A proline set within a helix offers a small, rigid, nonpolar surface for a binder to lean on. One such proline marks our site on a UPF0033 domain-containing protein, where a helix lies beside the strands of a sheet. Our binder is a nanobody.

Here is the target: MMTNQDIITLDSKGKDCPQPLIELKEVVATAESGQIIEHEFTCPEATTTIPNYAAEEGLEVVKFEKLGTEGWKIVLKK

And here is the starting nanobody: DVQLVESGGGLVQAGGSLGLSCAASGTISRILAVGWYRQAPGKQREMVATSASSGRPHYADSAKGRFTISRDNAKNTVYLQMNSLKPEDTAVYYCNYVVWESDYDLGLYWGQGTQVTVSS

Predicted complex (target, then binder):
């Protein structure tokens, strides 16, 4: 029996803004309530636009961390 | 680091109002998002209201039309005005901040919680 692990992984590393946010919006539109979205990106503007979007949509920011020398990972719950 | 101080909770009769506040202090370069969450006994924590630095707030269906989130950026303080309170609103309320602490450090902070009890 499989456990309920409903994690969506979105990789937007290397893409220029606003593409990471566009891709996140598409994923959020199809995600179900309670699903976790793990999103990696490297465009610096997304460090502001993605948390802003999450708040506008009522998504919880579960984790937000820098990846090594470049990029970030944000974990959201719908 | 960042400290959050929540206040404004208490006991109120159904139909009443309470205003919660959550003041942030410490090393903050930018506030990216703020929110209010609540947890009733035996339930999972749920979002009540969230607000971005410059966007529209979002409300849970249970809060819409009764609760209002607002901010005072000069004081690094977020508020939740709760009107028309119902016994179902009884919970511990938590504030949440997503911030840049310094040039390159991200922070995700939760307040200690403030109890709101609505009697019938």
């Amino acid at each position: 029996m499989m456990t309920n692990q409903d994690i969506i992984t979105l990789d937007s590393k290397g893409k220029d803004c606003p593409q990471p946010l566009i891709e996140l919006k598409e994923v959020v539109a199809t995600a179900e309530s309670g699903q976790i979205i793990e999103h990696e990106f490297t465009c610096p503007e997304a460090t502001t636009t993605i948390p802003n979007y999450a708040a506008e949509e009522g998504l919880e920011v579960v984790k937000f961390e820098k990846l090594g020398t470049e990029g970030w990972k944000i974990v959201l719950k719908k | 680091d960042v400290q959050l101080v929540e206040s404004g909770g208490g006991l109120v009769q159904a139909g009443g109002s309470l205003g919660l506040s959550c003041a942030a202090s410490g090393t903050i370069s930018r506030i990216l998002a703020v929110g209010w969450y609540r947890q009733a006994p035996g339930k999972q924590r749920e979002m009540v209201a969230t607000s971005a630095s410059s966007g529209r707030p979002h409300y849970a269906d249970s809060a819409k039309g009764r609760f209002t989130i607002s901010r005072d950026n000069a004081k690094n303080t977020v508020y939740l005005q709760m009107n028309s309170l119902k016994p179902e609103d009884t919970a511990v309320y938590y504030c949440n901040y997503v911030v840049w602490e310094s040039d390159y450090d991200l922070g995700l902070y939760w307040g200690q919680g403030t109890q709101v009890t609505v009697s019938s």

We number each chain sequentially, without an antibody scheme. Every structure and outcome here comes from computation, and none from experiment.

The proline is the target's P51. At the start, the binder's L32, in CDR1, rests against it and T48. CDR2 follows the helix, with S53 hydrogen bonding to the target's N52, T50 to the backbone of A55, and H58 to the backbone of E56. In CDR3, W100 meets the target's T47, while V98, L106 and L108 lie along the strand from V61 to E65. Framework residue R45 forms a salt bridge with the target's E60. Mutations are always in the binder, and each design is compared with the baseline, the best so far.

We begin with A to G at position 33, R to K at 56, H to Y at 58 and Y to G at 104. The set is predicted to be very damaging, and no reliable pose emerges. Three of these residues only graze the target, but H58 holds a backbone hydrogen bond and lies against the target's E56, E57 and G58. A larger tyrosine may not fit there, though the glycines could also loosen their loops.

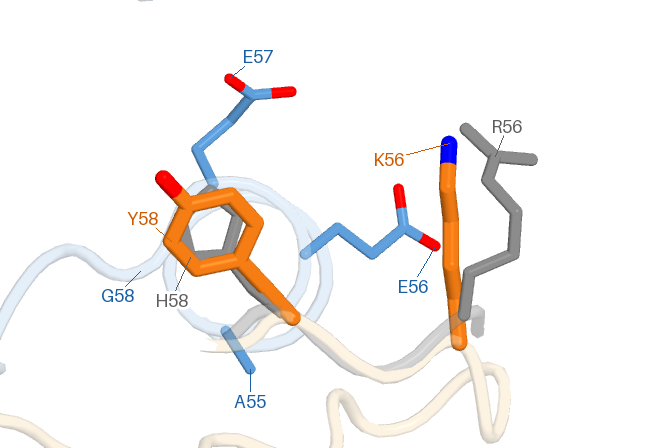
H to Y at 58 and R to K at 56, overlaid on the earlier pose near target A55 to G58, with old side chains gray, new ones orange and target residues blue. Dashes in these pictures mark polar contacts in a single prediction; some don't hold up in repeat predictions, and the text doesn't count them.

Next come L to N at position 32, S to G at 53, W to F at 100 and L to M at 106. The calculation disfavors them. The asparagine bonds to the backbone of the target's T47, and the methionine reaches T47 and W72. But glycine cannot keep the serine's hydrogen bond to N52, and the new contacts apparently fail to compensate.

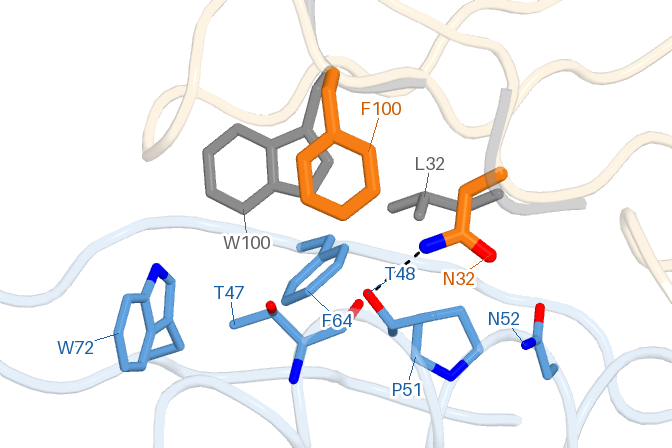
L to N at 32 and W to F at 100, near target T47, T48 and P51.

Within CDR2, A to L at position 52 with S to G at 54 is expected to hurt badly. The alanine sits against the target's N52, while the serine has no lasting contact. Leucine may crowd the helix, but without a dependable model that remains a guess.

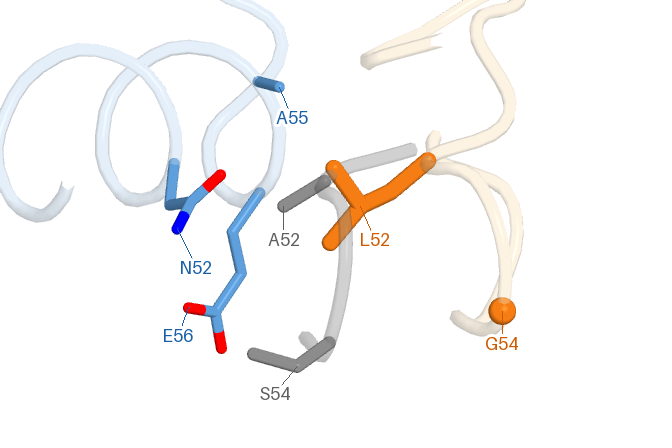
A to L at 52 and S to G at 54, beside target N52, A55 and E56.

L to H at position 32, together with S to R at 53, is predicted to be strongly deleterious. The placement becomes uncertain. Plausibly, a polar ring suits the target's P51 less well than leucine, and a long arginine cannot reproduce serine's short hydrogen bond to N52.

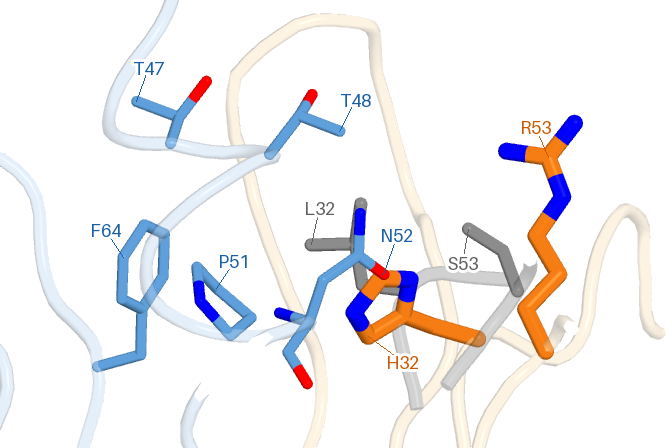
L to H at 32 and S to R at 53, near target T48, P51 and N52.

Now take L to F at position 32 and Y to F at 104, a pair the calculation heavily disfavors. F32 keeps the target's P51 but loses T48, and F104 settles against T47 and W72. Meanwhile the binder's T50 loses its hydrogen bond to A55, and M47 leaves G58. With gains as well as losses, the contacts do not explain so large a drop.

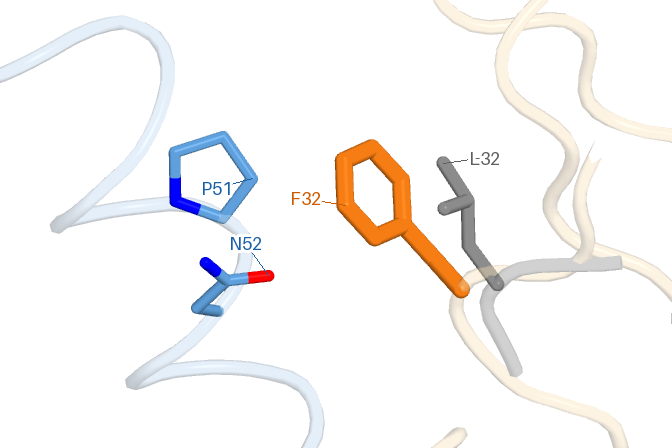
L to F at 32 beside target P51 and N52, with the old binder overlaid on the new pose.

We turn to A to D at position 52, S to D at 53, P to L at 57 and L to S at 108. Together they are expected to do great harm, and the complex is left unresolved. The aspartates replace both residues touching the target's N52, near its acidic E56, so repulsion is possible. The serine also removes nonpolar bulk from V61 and V62.

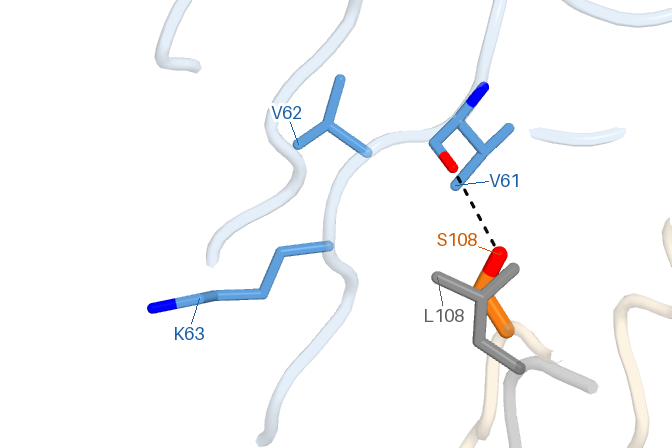
L to S at 108, beside target V61, V62 and K63.

What about L to W at position 32 and L to F at 108? The prediction is severely damaging, with no trustworthy pose. One leucine lies on the target's helix and the other on its strand, and rigid rings may be too bulky for one or both places.

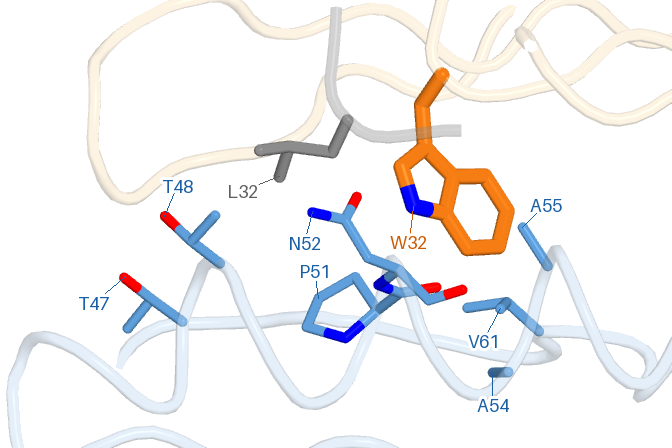
L to W at 32, among target T47, T48, P51, N52 and A55.

Another design combines L to I at position 32, A to S at 52, S to R at 53 and L to Y at 106. It is expected to hurt. Yet I32 keeps the target's T48 and P51, R53 bonds to N52 through backbone, and Y106 hydrogen bonds to T47 while touching F64 and W72. These contacts leave the decline unexplained.

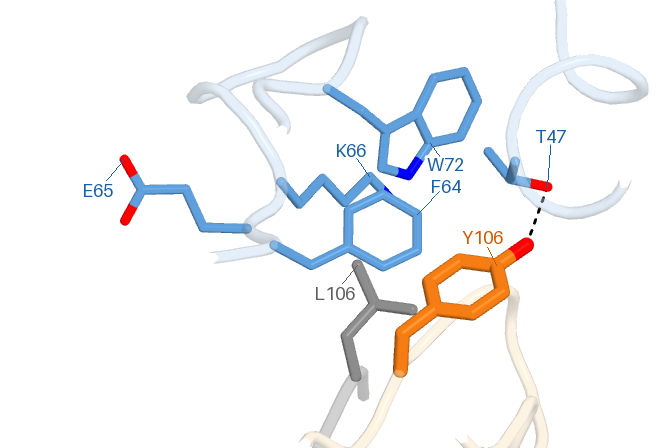
L to Y at 106, near target T47, F64 and W72.

Consider R to E at position 56 and L to S at 108. This pair is predicted to be advantageous and becomes the baseline. The binder's new glutamate has no stable partner, and the serine only brushes the target's V61 and V62. However, the whole pose shifts. The binder's L32 and A52 gain the target's A55, and W100 moves onto P51, while T50 and M47 give up their hold on A55 and G58. The benefit probably comes from this reseating, which we cannot assign to either mutation alone.

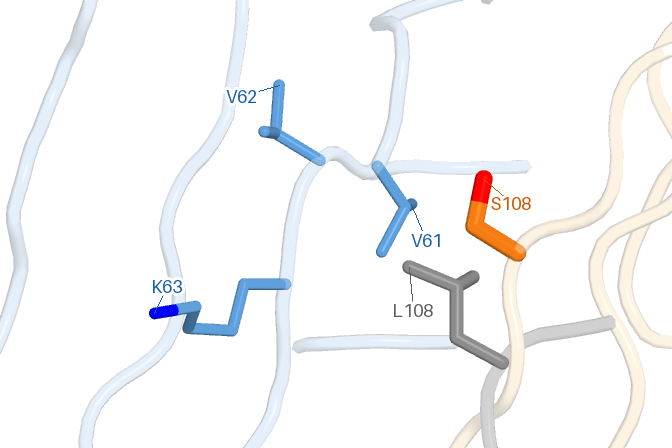
L to S at 108, alongside target V61 to K63.

From there we try I to V at position 31, P to L at 57, W to F at 100 and G to P at 107. The calculation strongly disfavors the set and finds no convincing pose. Of these residues only W100 has a steady contact, spanning the target's P51 and F64. Phenylalanine may cover too little, and the proline changes may distort the loops.

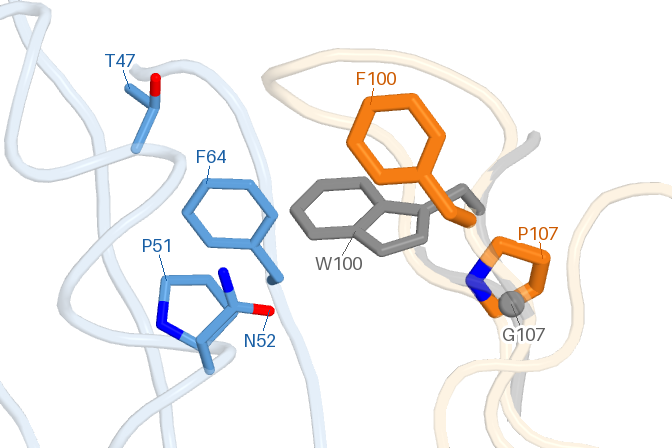
W to F at 100 and G to P at 107, overlaid on the earlier pose near target P51 and F64.

V to L at position 98 with W to V at 100 is predicted to be highly deleterious. No clear arrangement survives. Valine is probably too short to bridge the target's P51 and F64, and leucine may overfill the space against V61.

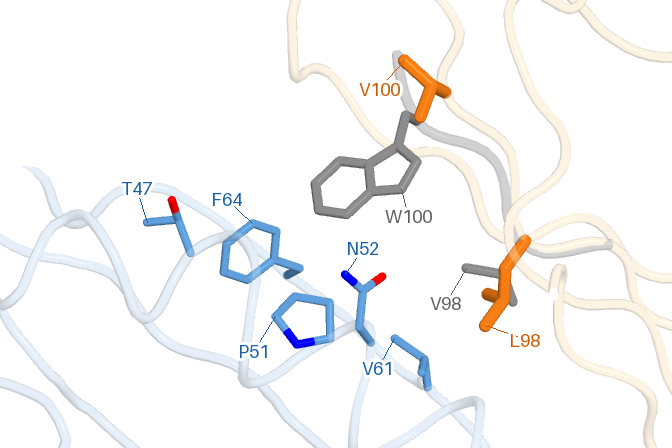
V to L at 98 and W to V at 100, overlaid on the earlier pose near target P51, V61 and F64.

The next set is I to V at position 31, A to S at 52, D to I at 105 and S to N at 108. It is expected to hurt greatly, and the docking becomes unreliable. A52 rests on the target's A55 and E56, while D105 and S108 only skim the strand. These light contacts offer no clear explanation.

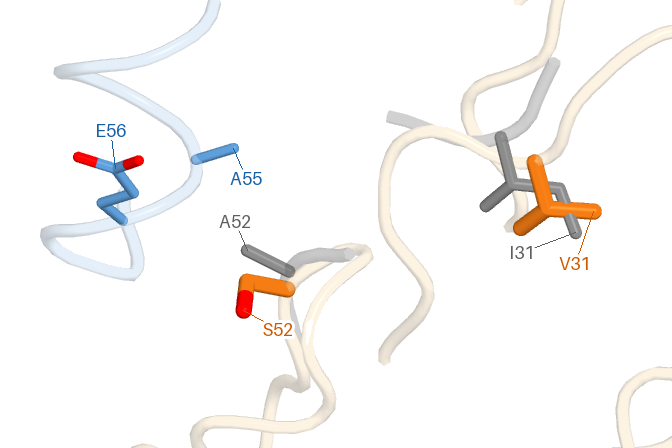
A to S at 52 and I to V at 31, overlaid on the earlier pose near target A55 and E56.

Then come L to R at position 32, A to K at 33, S to K at 54 and L to V at 106. The result is predicted to be very damaging, without a credible pose. Long, charged side chains likely suit the nonpolar patch at the target's P51 and A55 poorly. The mutations also replace S54, which now hydrogen bonds to the target's E56, and shorten the residue touching F64.

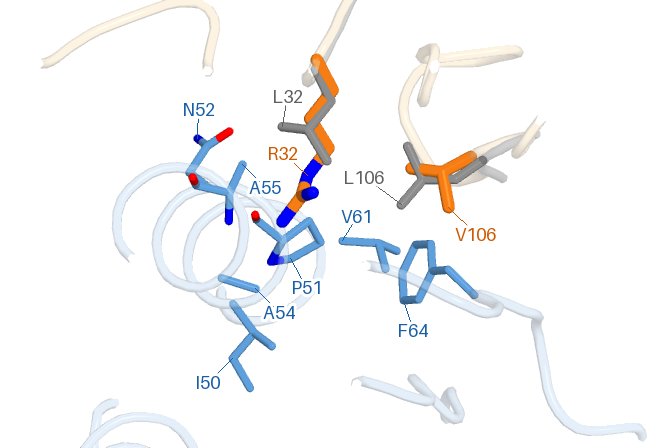
L to R at 32 and L to V at 106, overlaid on the earlier pose near target P51, A55 and F64.

We revisit I to V at position 31 and A to S at 52, now with D to L at 105 and G to E at 107. The calculation favors this design, and all four mutations enter the baseline. S52 keeps the alanine's contacts, while V31 and E107 stay clear of the target. L105 lies against the target's E65, where an aspartate could be repelled, and the binder's L106 gains a backbone-to-backbone hydrogen bond with F64. Since the first two mutations also appear in a disfavored design, the contrast points to positions 105, 107 and 108.

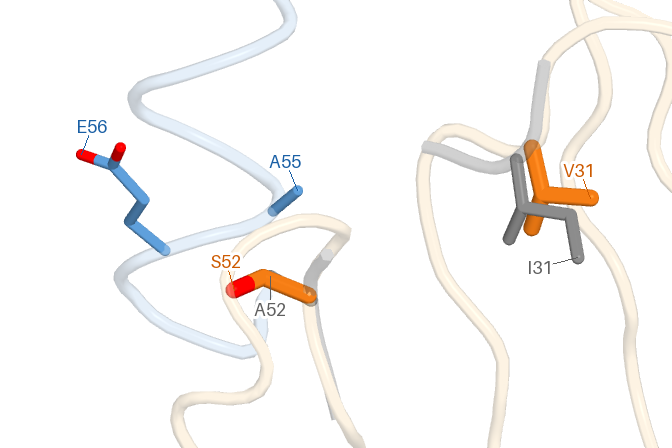
A to S at 52 and I to V at 31, with target A55 and E56.

On this baseline, L to F at position 32 and Y to F at 104 are predicted to be deeply deleterious. This time the pair yields no settled pose. Y104 now sits against the target's T47 and W72, so its hydroxyl may matter, or the ring at 32 may crowd P51 and A55.

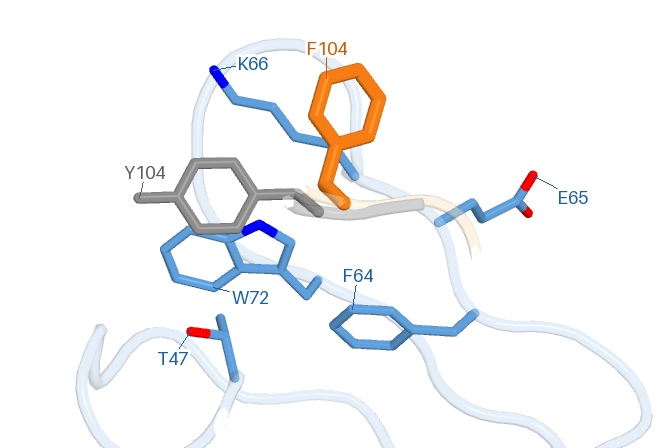
Y to F at 104, near target T47, F64 and W72.

Pairing L to R at position 32 with Y to H at 104 is sharply disfavored, and the binding mode is unclear. Arginine would bring charge to the target's P51 and A55, and histidine offers W72 a smaller, more polar ring. Either could weaken the packing.

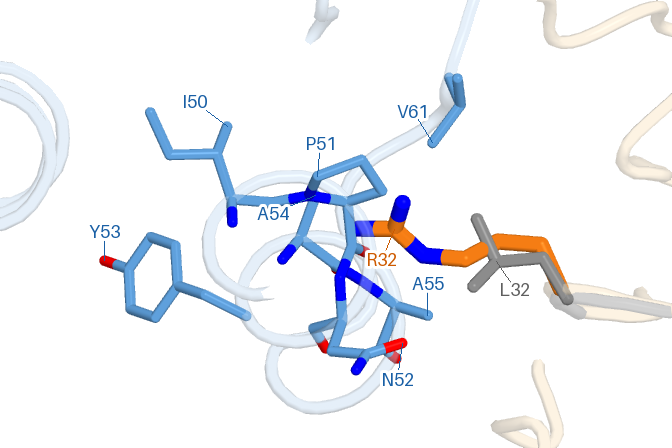
L to R at 32, overlaid on the earlier pose near target P51, N52 and A55.

Back in CDR2, T to E at position 50 and S to R at 52 are expected to hurt severely. No firm pose results. T50 grazes the target's G58, and S52 fits against A55 and E56. Although arginine might pair with that glutamate, there is probably too little room for long side chains.

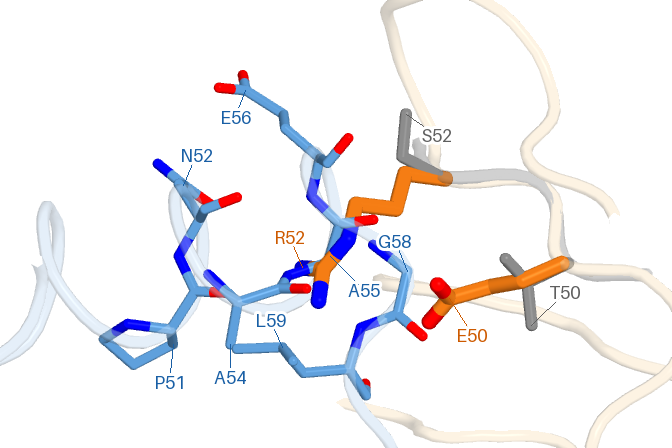
T to E at 50 and S to R at 52, overlaid on the earlier pose near target A55, E56 and G58.

Now we make S to D at position 53 and L to I at 106. They are predicted to be beneficial, and both are kept. Position 53 has no persistent contact before or after. Isoleucine preserves the packing on the target's P51 and F64 and the backbone bond, while packing on E56 passes from the binder's S52 to S54. Isoleucine's liking for strand conformations may help, but the contacts alone do not settle it.

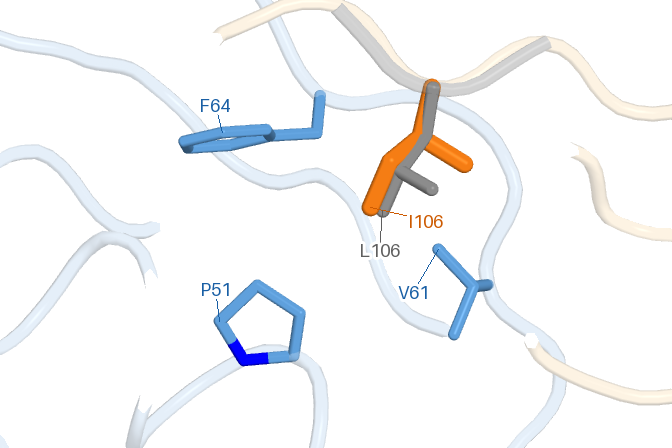
L to I at 106, beside target P51, V61 and F64.

That design is the best overall, with a confidently modelled interface, and the calculation favors it far above the start. It carries V31, S52, D53, E56, L105, I106, E107 and S108.

Its sequence is: DVQLVESGGGLVQAGGSLGLSCAASGTISRVLAVGWYRQAPGKQREMVATSSDSGEPHYADSAKGRFTISRDNAKNTVYLQMNSLKPEDTAVYYCNYVVWESDYLIESYWGQGTQVTVSS

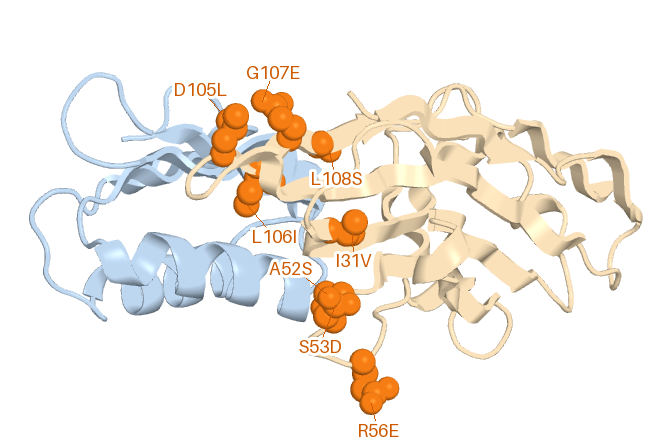
The whole final complex, with the target pale blue, the binder pale orange and side chains that differ from the start as orange spheres.

So what does this target want? The predictions favor nonpolar cover across its helix and strand: leucine at binder position 32 on P51 and A55, tryptophan at 100 and isoleucine at 106 on P51 and F64, and valine at 98 on V61. They also favor tyrosine at 104 against T47 and W72, leucine at 105 against E65, and a backbone pairing between 106 and F64.

Polar contacts complete the modelled interface. The binder's S54 and H58 hydrogen bond to the target's E56, and R45 pairs with E60, flanked by Y37 and W110, although it also sits near the like charge of the target's K77. Small side chains suit positions 52 and 108, and acidic ones are accommodated at 53, 56 and 107, off the contact surface.

The predictions argue against rings or charges at 32, long side chains at 50 and 52, and smaller ones at 100. Because every design changes several residues at once, these preferences remain inferences about single positions.